Designing a nanobody against a bacterial N-acetyltransferase domain-containing protein

Target sequence: MSPKTREAAEKGLPNALFTVTLYDKDRLIGMGRVIGDGGTVFQIVDIAVLKSYQGQGYGSLIMEHIMQYIKGVAVESTYVSLIADYPADKLYTKFGFIPTEPDSGGMYIKY

Starting nanobody, numbered sequentially rather than by an antibody scheme: EVQLQASGGGLVQAGGSLRLSCAASGSGYSIIIPAWYRQSPGKERELVAKSYGVITYYADSVKGRFTISNDAAKNTVDLQMNSLKPEDTAVYYCNAILIKLSGGYVDLTLVWGQGTQVTVSS

This is the structural model for those sequences.
């Protein structure tokens, strides 16, 4: 998960369509978010579990709740995407996500 | 703030039974993934039982003797311990993932309870 400045977080986080957090006391140890227009395009972002908590099914738990939300709001032609950092691509394949290669690829710019 | 409180420990004769209970407090939270661990002196904490809804895990040393159960109305998880042996003597800890739903938001919280002592005499 890429770090974000306070300014960017203050602008963006209130506009998420759906958010899952996992806390251990005061420590945020996992999260996931869904952004988009609510109908035609959704993107899953910020899926992360702290390293010391990995390997315990928490990533799958977060994705389960995200997919329940998406299944409840998706309609015909809805497109759902994400950028999978290795090795997290295996997690997303379990939920039906397909690589866009070779027909397309991810592209980015970072400010 | 959400908490888990474990209770029901005590002294019992070998072959006896105890029922441990773990109660969640905190407005709007429900238990979804409960577990019980135990720790004997000088040993590492070990997982005893864990429930993932329809899937339940038990450590080999307790299979057939211990049963984890969930009471949604009371927001508690219990560990029924039957045919107790001196080897079951330990401090028992409950742990759970608790869920709170709010439109557009799911708050999952990993919580540990305080330990409760179980002592099984021969």
């Amino acid at each position: 998960m890429s770090p974000k400045t306070r300014e960017a977080a203050e602008k963006g986080l209130p506009n998420a369509l759906f958010t899952v957090t996992l806390y251990d006391k005061d420590r945020l140890i996992g999260m996931g978010r869904v952004i988009g227009d609510g109908g035609t395009v959704f993107q899953i972002v910020d899926i992360a579990v702290l390293k010391s908590y990995q390997g315990q099914g928490y990533g799958s738990l977060i994705m389960e709740h995200i997919m329940q939300y998406i299944k409840g709001v998706a309609v015909e032609s809805t497109y759902v995407s994400l950028i999978a950092d290795y090795p997290a691509d295996k997690l997303y394949t379990k939920f039906g996500f397909i690589p866009t290669e070779p027909d397309s690829g991810g592209m980015y710019i970072k400010y | 703030e959400v908490q888990l409180q474990a209770s029901g420990g005590g002294l019992v004769q070998a072959g006896g039974s105890l029922r441990l209970s773990c109660a969640a407090s905190g407005s709007g939270y429900s238990i979804i993934i409960p577990a019980w661990y135990r720790q004997s002196p000088g040993k590492e904490r070990e997982l005893v039982a864990k429930s993932y809804g329809v899937i339940t895990y038990y450590a080999d040393s307790v299979k057939g003797r211990f049963t984890i159960s969930n009471d949604a109305a009371k927001n508690t998880v219990d560990l029924q311990m039957n045919s107790l042996k001196p080897e079951d003597t330990a401090v028992y800890y409950c742990n759970a993932i608790l869920i709170k739903l709010s439109g557009g938001y799911v708050d999952l919280t990993l919580v540990w309870g305080q330990g409760t002592q179980v002592t099984v005499s021969s």

All structures and outcomes here come from computation, with no affinity measured.

1. Q: In the binder's CDR3, G104 makes a backbone hydrogen bond to target T19, L110 to target Y23, and L108 to target T21 and Y23. L108 also packs against target V20, L22, L61 and H65. True or false: G104R/L108V/L110I is predicted to weaken binding? A: True, and greatly. No reliable pose emerges. Shortening L108 may leave a gap between the target's strand and helix, but this step cannot separate the mutations.

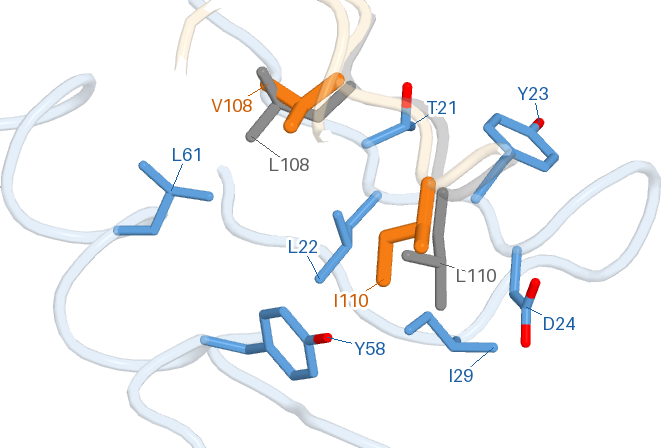
L108V and L110I near target T21, L22, Y23 and L61, with old side chains gray, new ones orange and target residues blue. These views use one predicted model apiece and draw its polar contacts as dashes; only those that persist from model to model count as bonds in the text.

2. Q: Binder I33, in CDR1, rests on the target's helix at L61. Any binding benefit from I33L? A: None; it is a predicted liability, and the starting design remains the current lead. The placement is uncertain, so contacts cannot explain the loss.

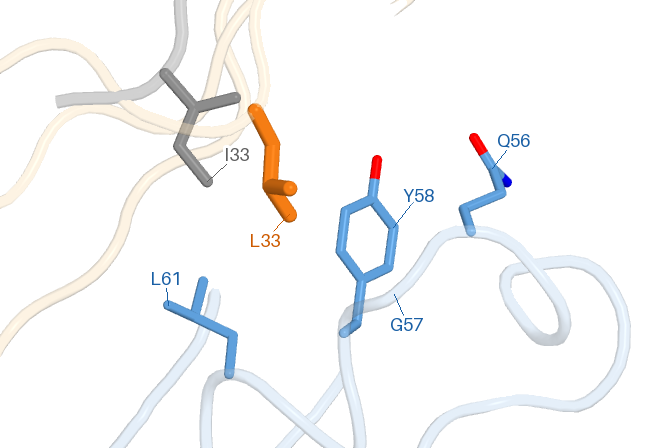
I33L beside target Y58 and L61.

3. Q: Binder V106 packs against target F18, V20 and H65, L108 lies between strand and helix, and T109 touches target Y23. Should V106S/L108F/T109L bind worse than the current lead? A: Yes, far worse in the prediction, with no dependable pose. A small polar serine may cover the hydrophobic patch poorly, though any of these mutations could contribute.

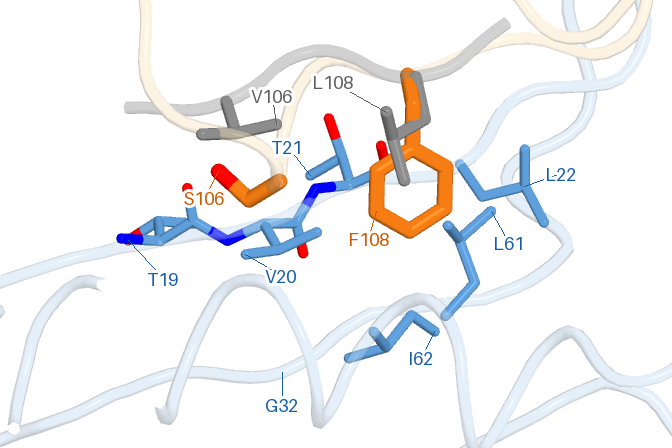
L108F and V106S laid onto the earlier design's pose, near target V20, L22 and L61.

4. Q: Binder D107 only grazes target T21 and Y23. True or false: D107I is expected to bind less tightly? A: False; it is predicted to bind more tightly and becomes the current lead. I107 packs against target Y23. An aromatic ring probably suits a nonpolar neighbor better than a carboxylate, and isoleucine also favors a strand conformation.

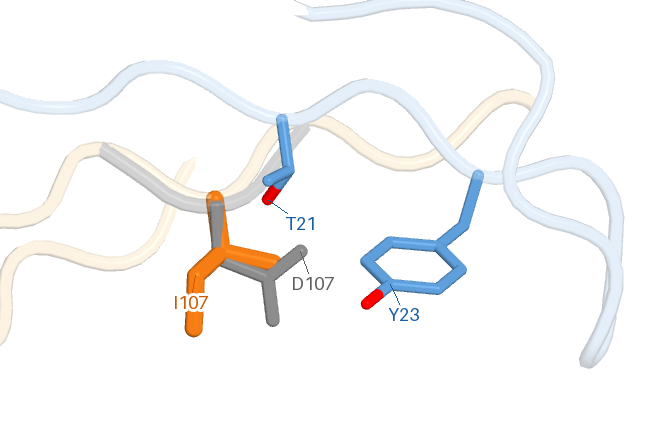
D107I beside target T21 and Y23.

5. Q: Binder I99, in CDR3, brushes target H65, G104 pairs with the backbone of target T19, and L108 contacts both strand and helix. Does I99F/G104I/L108Q help? A: No, predicted binding falls sharply, and the model cannot place the binder reliably. Burying a polar amide at 108 is one plausible cause among the three changes.

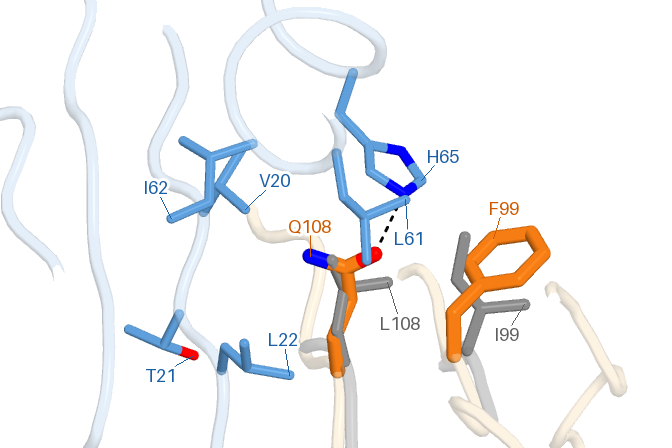
L108Q and I99F near target V20, L22, L61 and H65.

6. Q: Binder L108 nestles among target V20, L22, L61 and H65. Should L108R alone bind worse than the current lead? A: Yes, the prediction is much worse, without a trustworthy pose. A long, charged side chain probably fits badly in this largely hydrophobic site.

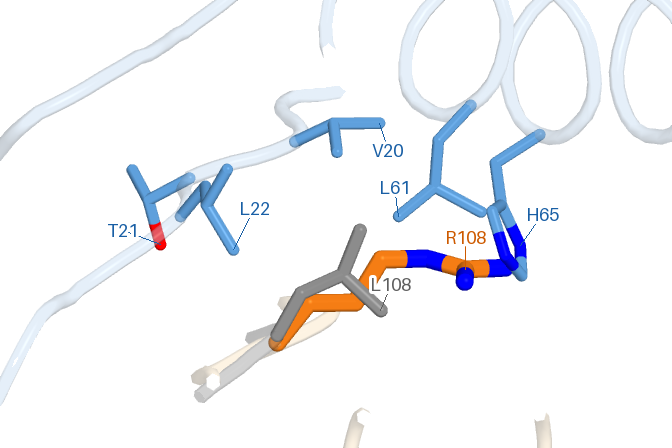
L108R laid onto the earlier design's pose, among target V20, L22, L61 and H65.

7. Q: Binder I33 and L108 both touch target L61, while Y52, in CDR2, packs against and hydrogen-bonds to target E64. True or false: I33L/Y52N/L108F lowers predicted affinity? A: True, so it is dropped. L33 and F108 keep the old contacts, and binder I99 now packs against target H65, but N52 loses hold of the target. The missing E64 bond may matter, although I33L was unfavorable by itself in step 2.

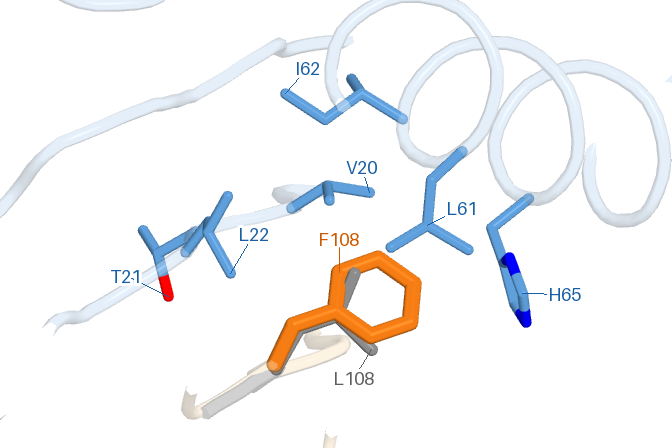
L108F among target V20, L22, L61 and H65.

8. Q: Binder I107 leans on target Y23. Is anything gained from I107H? A: No benefit and no harm are predicted, and the current lead keeps isoleucine. H107 also packs against Y23, suggesting that a ring serves here as well as a branched hydrocarbon.

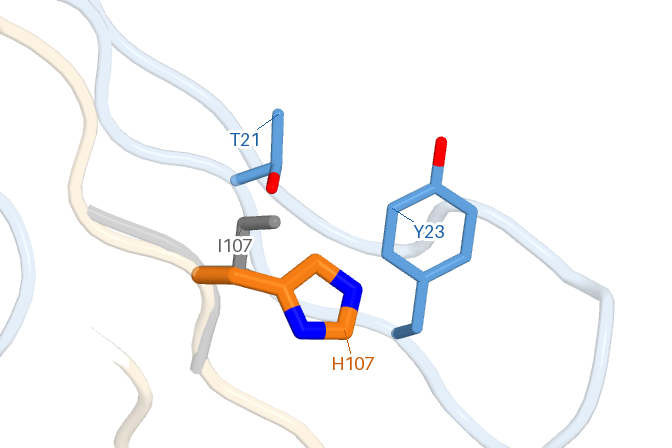
I107H beside target T21 and Y23.

9. Q: Binder L108 bridges target V20 and L22 on the strand and L61 and H65 on the helix. Should L108H bind worse? A: Yes, far worse by computation, with no settled pose. Phenylalanine could occupy this site in step 7, so histidine's polarity is a likelier problem than its size.

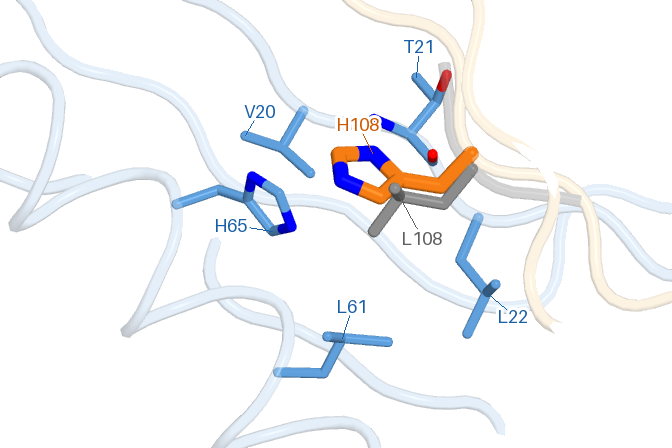
L108H laid onto the earlier design's pose, among target V20, L22, L61 and H65.

10. Q: Binder G104 bonds to the backbone of target T19, V106 covers target F18, V20 and H65, and I107 touches target Y23. True or false: G104S/V106I/I107D is modelled as a weaker binder? A: True, and it is set aside. S104 and I106 preserve their contacts, and binder Y105 gains packing and a hydrogen bond with target T21, but D107 only skims T21 and Y23. Undoing step 4 probably explains at least part of the decline.

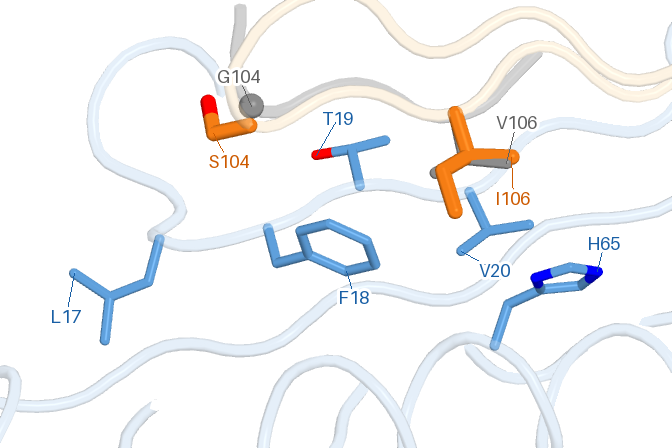
V106I and G104S near target F18, T19, V20 and H65.

11. Q: In the current lead, binder T109 lightly touches target L22 and Y23. Any benefit from T109K? A: Yes, a predicted benefit, and the mutation is carried forward. K109 packs against target Y23. Lysine's hydrocarbon stem can probably lie along the ring while its charge stays in water.

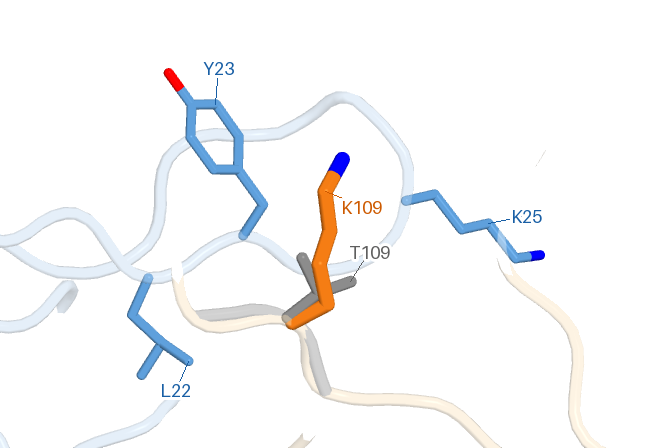
T109K beside target L22, Y23 and K25.

12. Q: Binder I32, in CDR1, grazes target H65, Y52 hydrogen-bonds to target E64, and Y105, in CDR3, packs against target T19. Should I32H/Y52H/Y105E bind worse than the current lead? A: No, it is expected to bind better, and all three mutations are kept. H32 packs against and hydrogen-bonds to target H65, while H52 retains the E64 bond and E105 the T19 contact. The added bond to the helix is a plausible reason, but no variant isolates it.

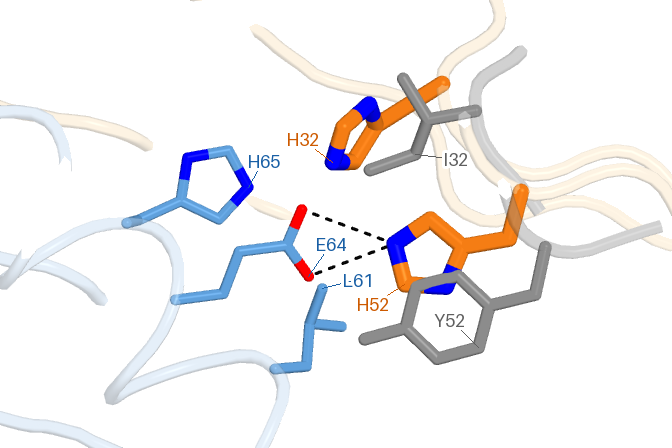
Y52H and I32H near target L61, E64 and H65.

13. Q: Binder E105 touches target T19, L108 sits between strand and helix, and K109 now only brushes target L22, Y23 and K25. True or false: E105Q/L108V/K109F reduces predicted binding? A: True, by a wide margin, and no convincing pose appears. L108V is shared with step 1, hinting that valine is too short, though it is never tested alone.

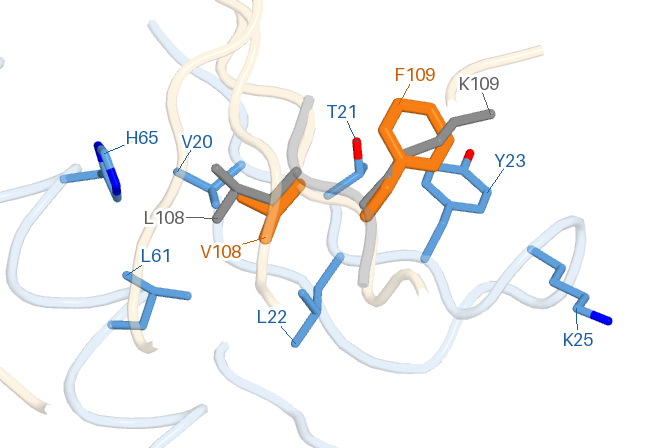
L108V and K109F near target V20, L22, Y23, K25 and L61.

14. Q: Binder H32 bonds to target H65, V106 packs against target F18, V20 and H65, and I107 meets target Y23. Does H32L/V106T/I107T bring any advantage? A: None; it is a predicted setback and is not kept. L32 loses the hydrogen bond and only grazes target L61 and H65. T106 keeps its backbone bonds and H65 contact but gives up F18 and V20, while T107 still meets Y23. The losses at 32 and 106 may both contribute.

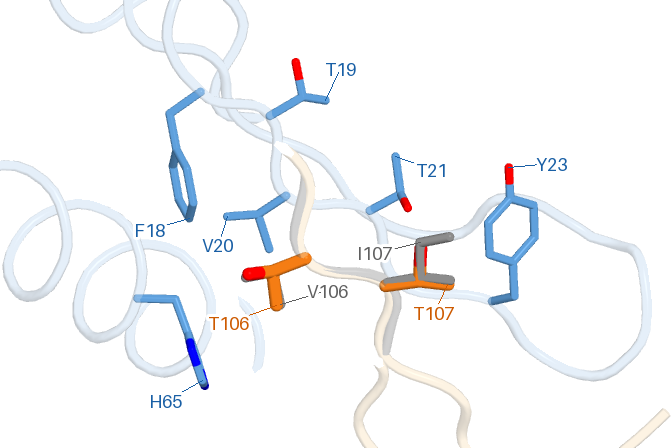
V106T and I107T near target F18, V20, Y23 and H65.

15. Q: Binder I55, in CDR2, and L101 and G103, in CDR3, have no consistent contact with the target. Should I55N/L101R/G103P bind worse? A: No, it is predicted to bind better and becomes the current lead. R101 just reaches target H65 and Q68, N55 and P103 remain out of contact, and binder L108 loses its packing with target V20. These contacts do not explain the gain. Proline might stiffen the loop, but that is conjecture.

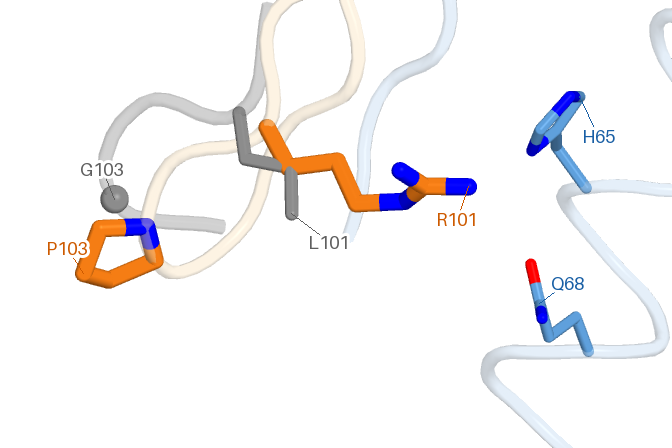
L101R and G103P with target H65 and Q68.

16. Q: Binder E105 now makes only glancing contact with target F18 and T19. True or false: E105T is predicted to bind less tightly? A: False; modelled binding is roughly equal, so E105 stays. T105 hydrogen-bonds to the backbone of target T19, perhaps gaining little because the bond replaces one with water.

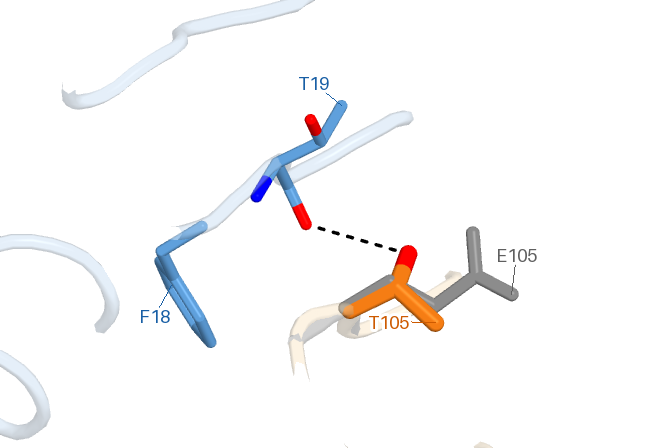
E105T beside target F18 and T19.

The best design comes from step 15 and carries I32H/Y52H/I55N/L101R/G103P/Y105E/D107I/T109K. It is predicted to bind far better than the starting nanobody, with a confidently modelled interface.

Final sequence: EVQLQASGGGLVQAGGSLRLSCAASGSGYSIHIPAWYRQSPGKERELVAKSHGVNTYYADSVKGRFTISNDAAKNTVDLQMNSLKPEDTAVYYCNAILIKRSPGEVILKLVWGQGTQVTVSS

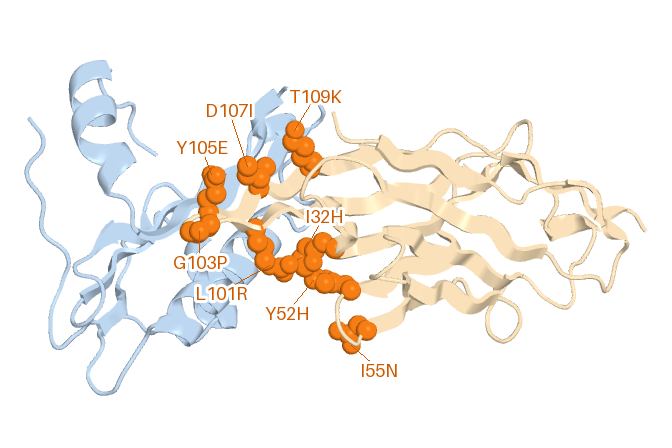
The whole final complex, with the target pale blue, the binder pale orange and side chains that differ from the start as orange spheres.

The predictions favor a CDR3 that runs alongside the target's strand, with the backbones of binder G104, V106, L108 and L110 hydrogen-bonding to target T19, T21 and Y23. The side chains at 106, 108 and 110 do best as the hydrophobic residues they start as. V106 covers target F18, V20 and H65, L108 meets L22, L61 and H65, and L110 meets L22, D24 and Y58. Next to target Y23, the models favor side chains that can lie against its ring: isoleucine or histidine at binder 107, and lysine at 109.

Along the target's helix, the predictions favor nonpolar binder I33 and I97 against L61, plus hydrogen-bonding partners for H65 and E64, supplied by binder H32 and H52. Binder position 105 appears more forgiving.

Above all, the predictions favor keeping L108: arginine or histidine alone is very damaging, and every combination that replaces it also does worse. They also argue against aspartate at 107 and leucine at 33 and, less certainly because the mutations come in groups, against serine or threonine at 106.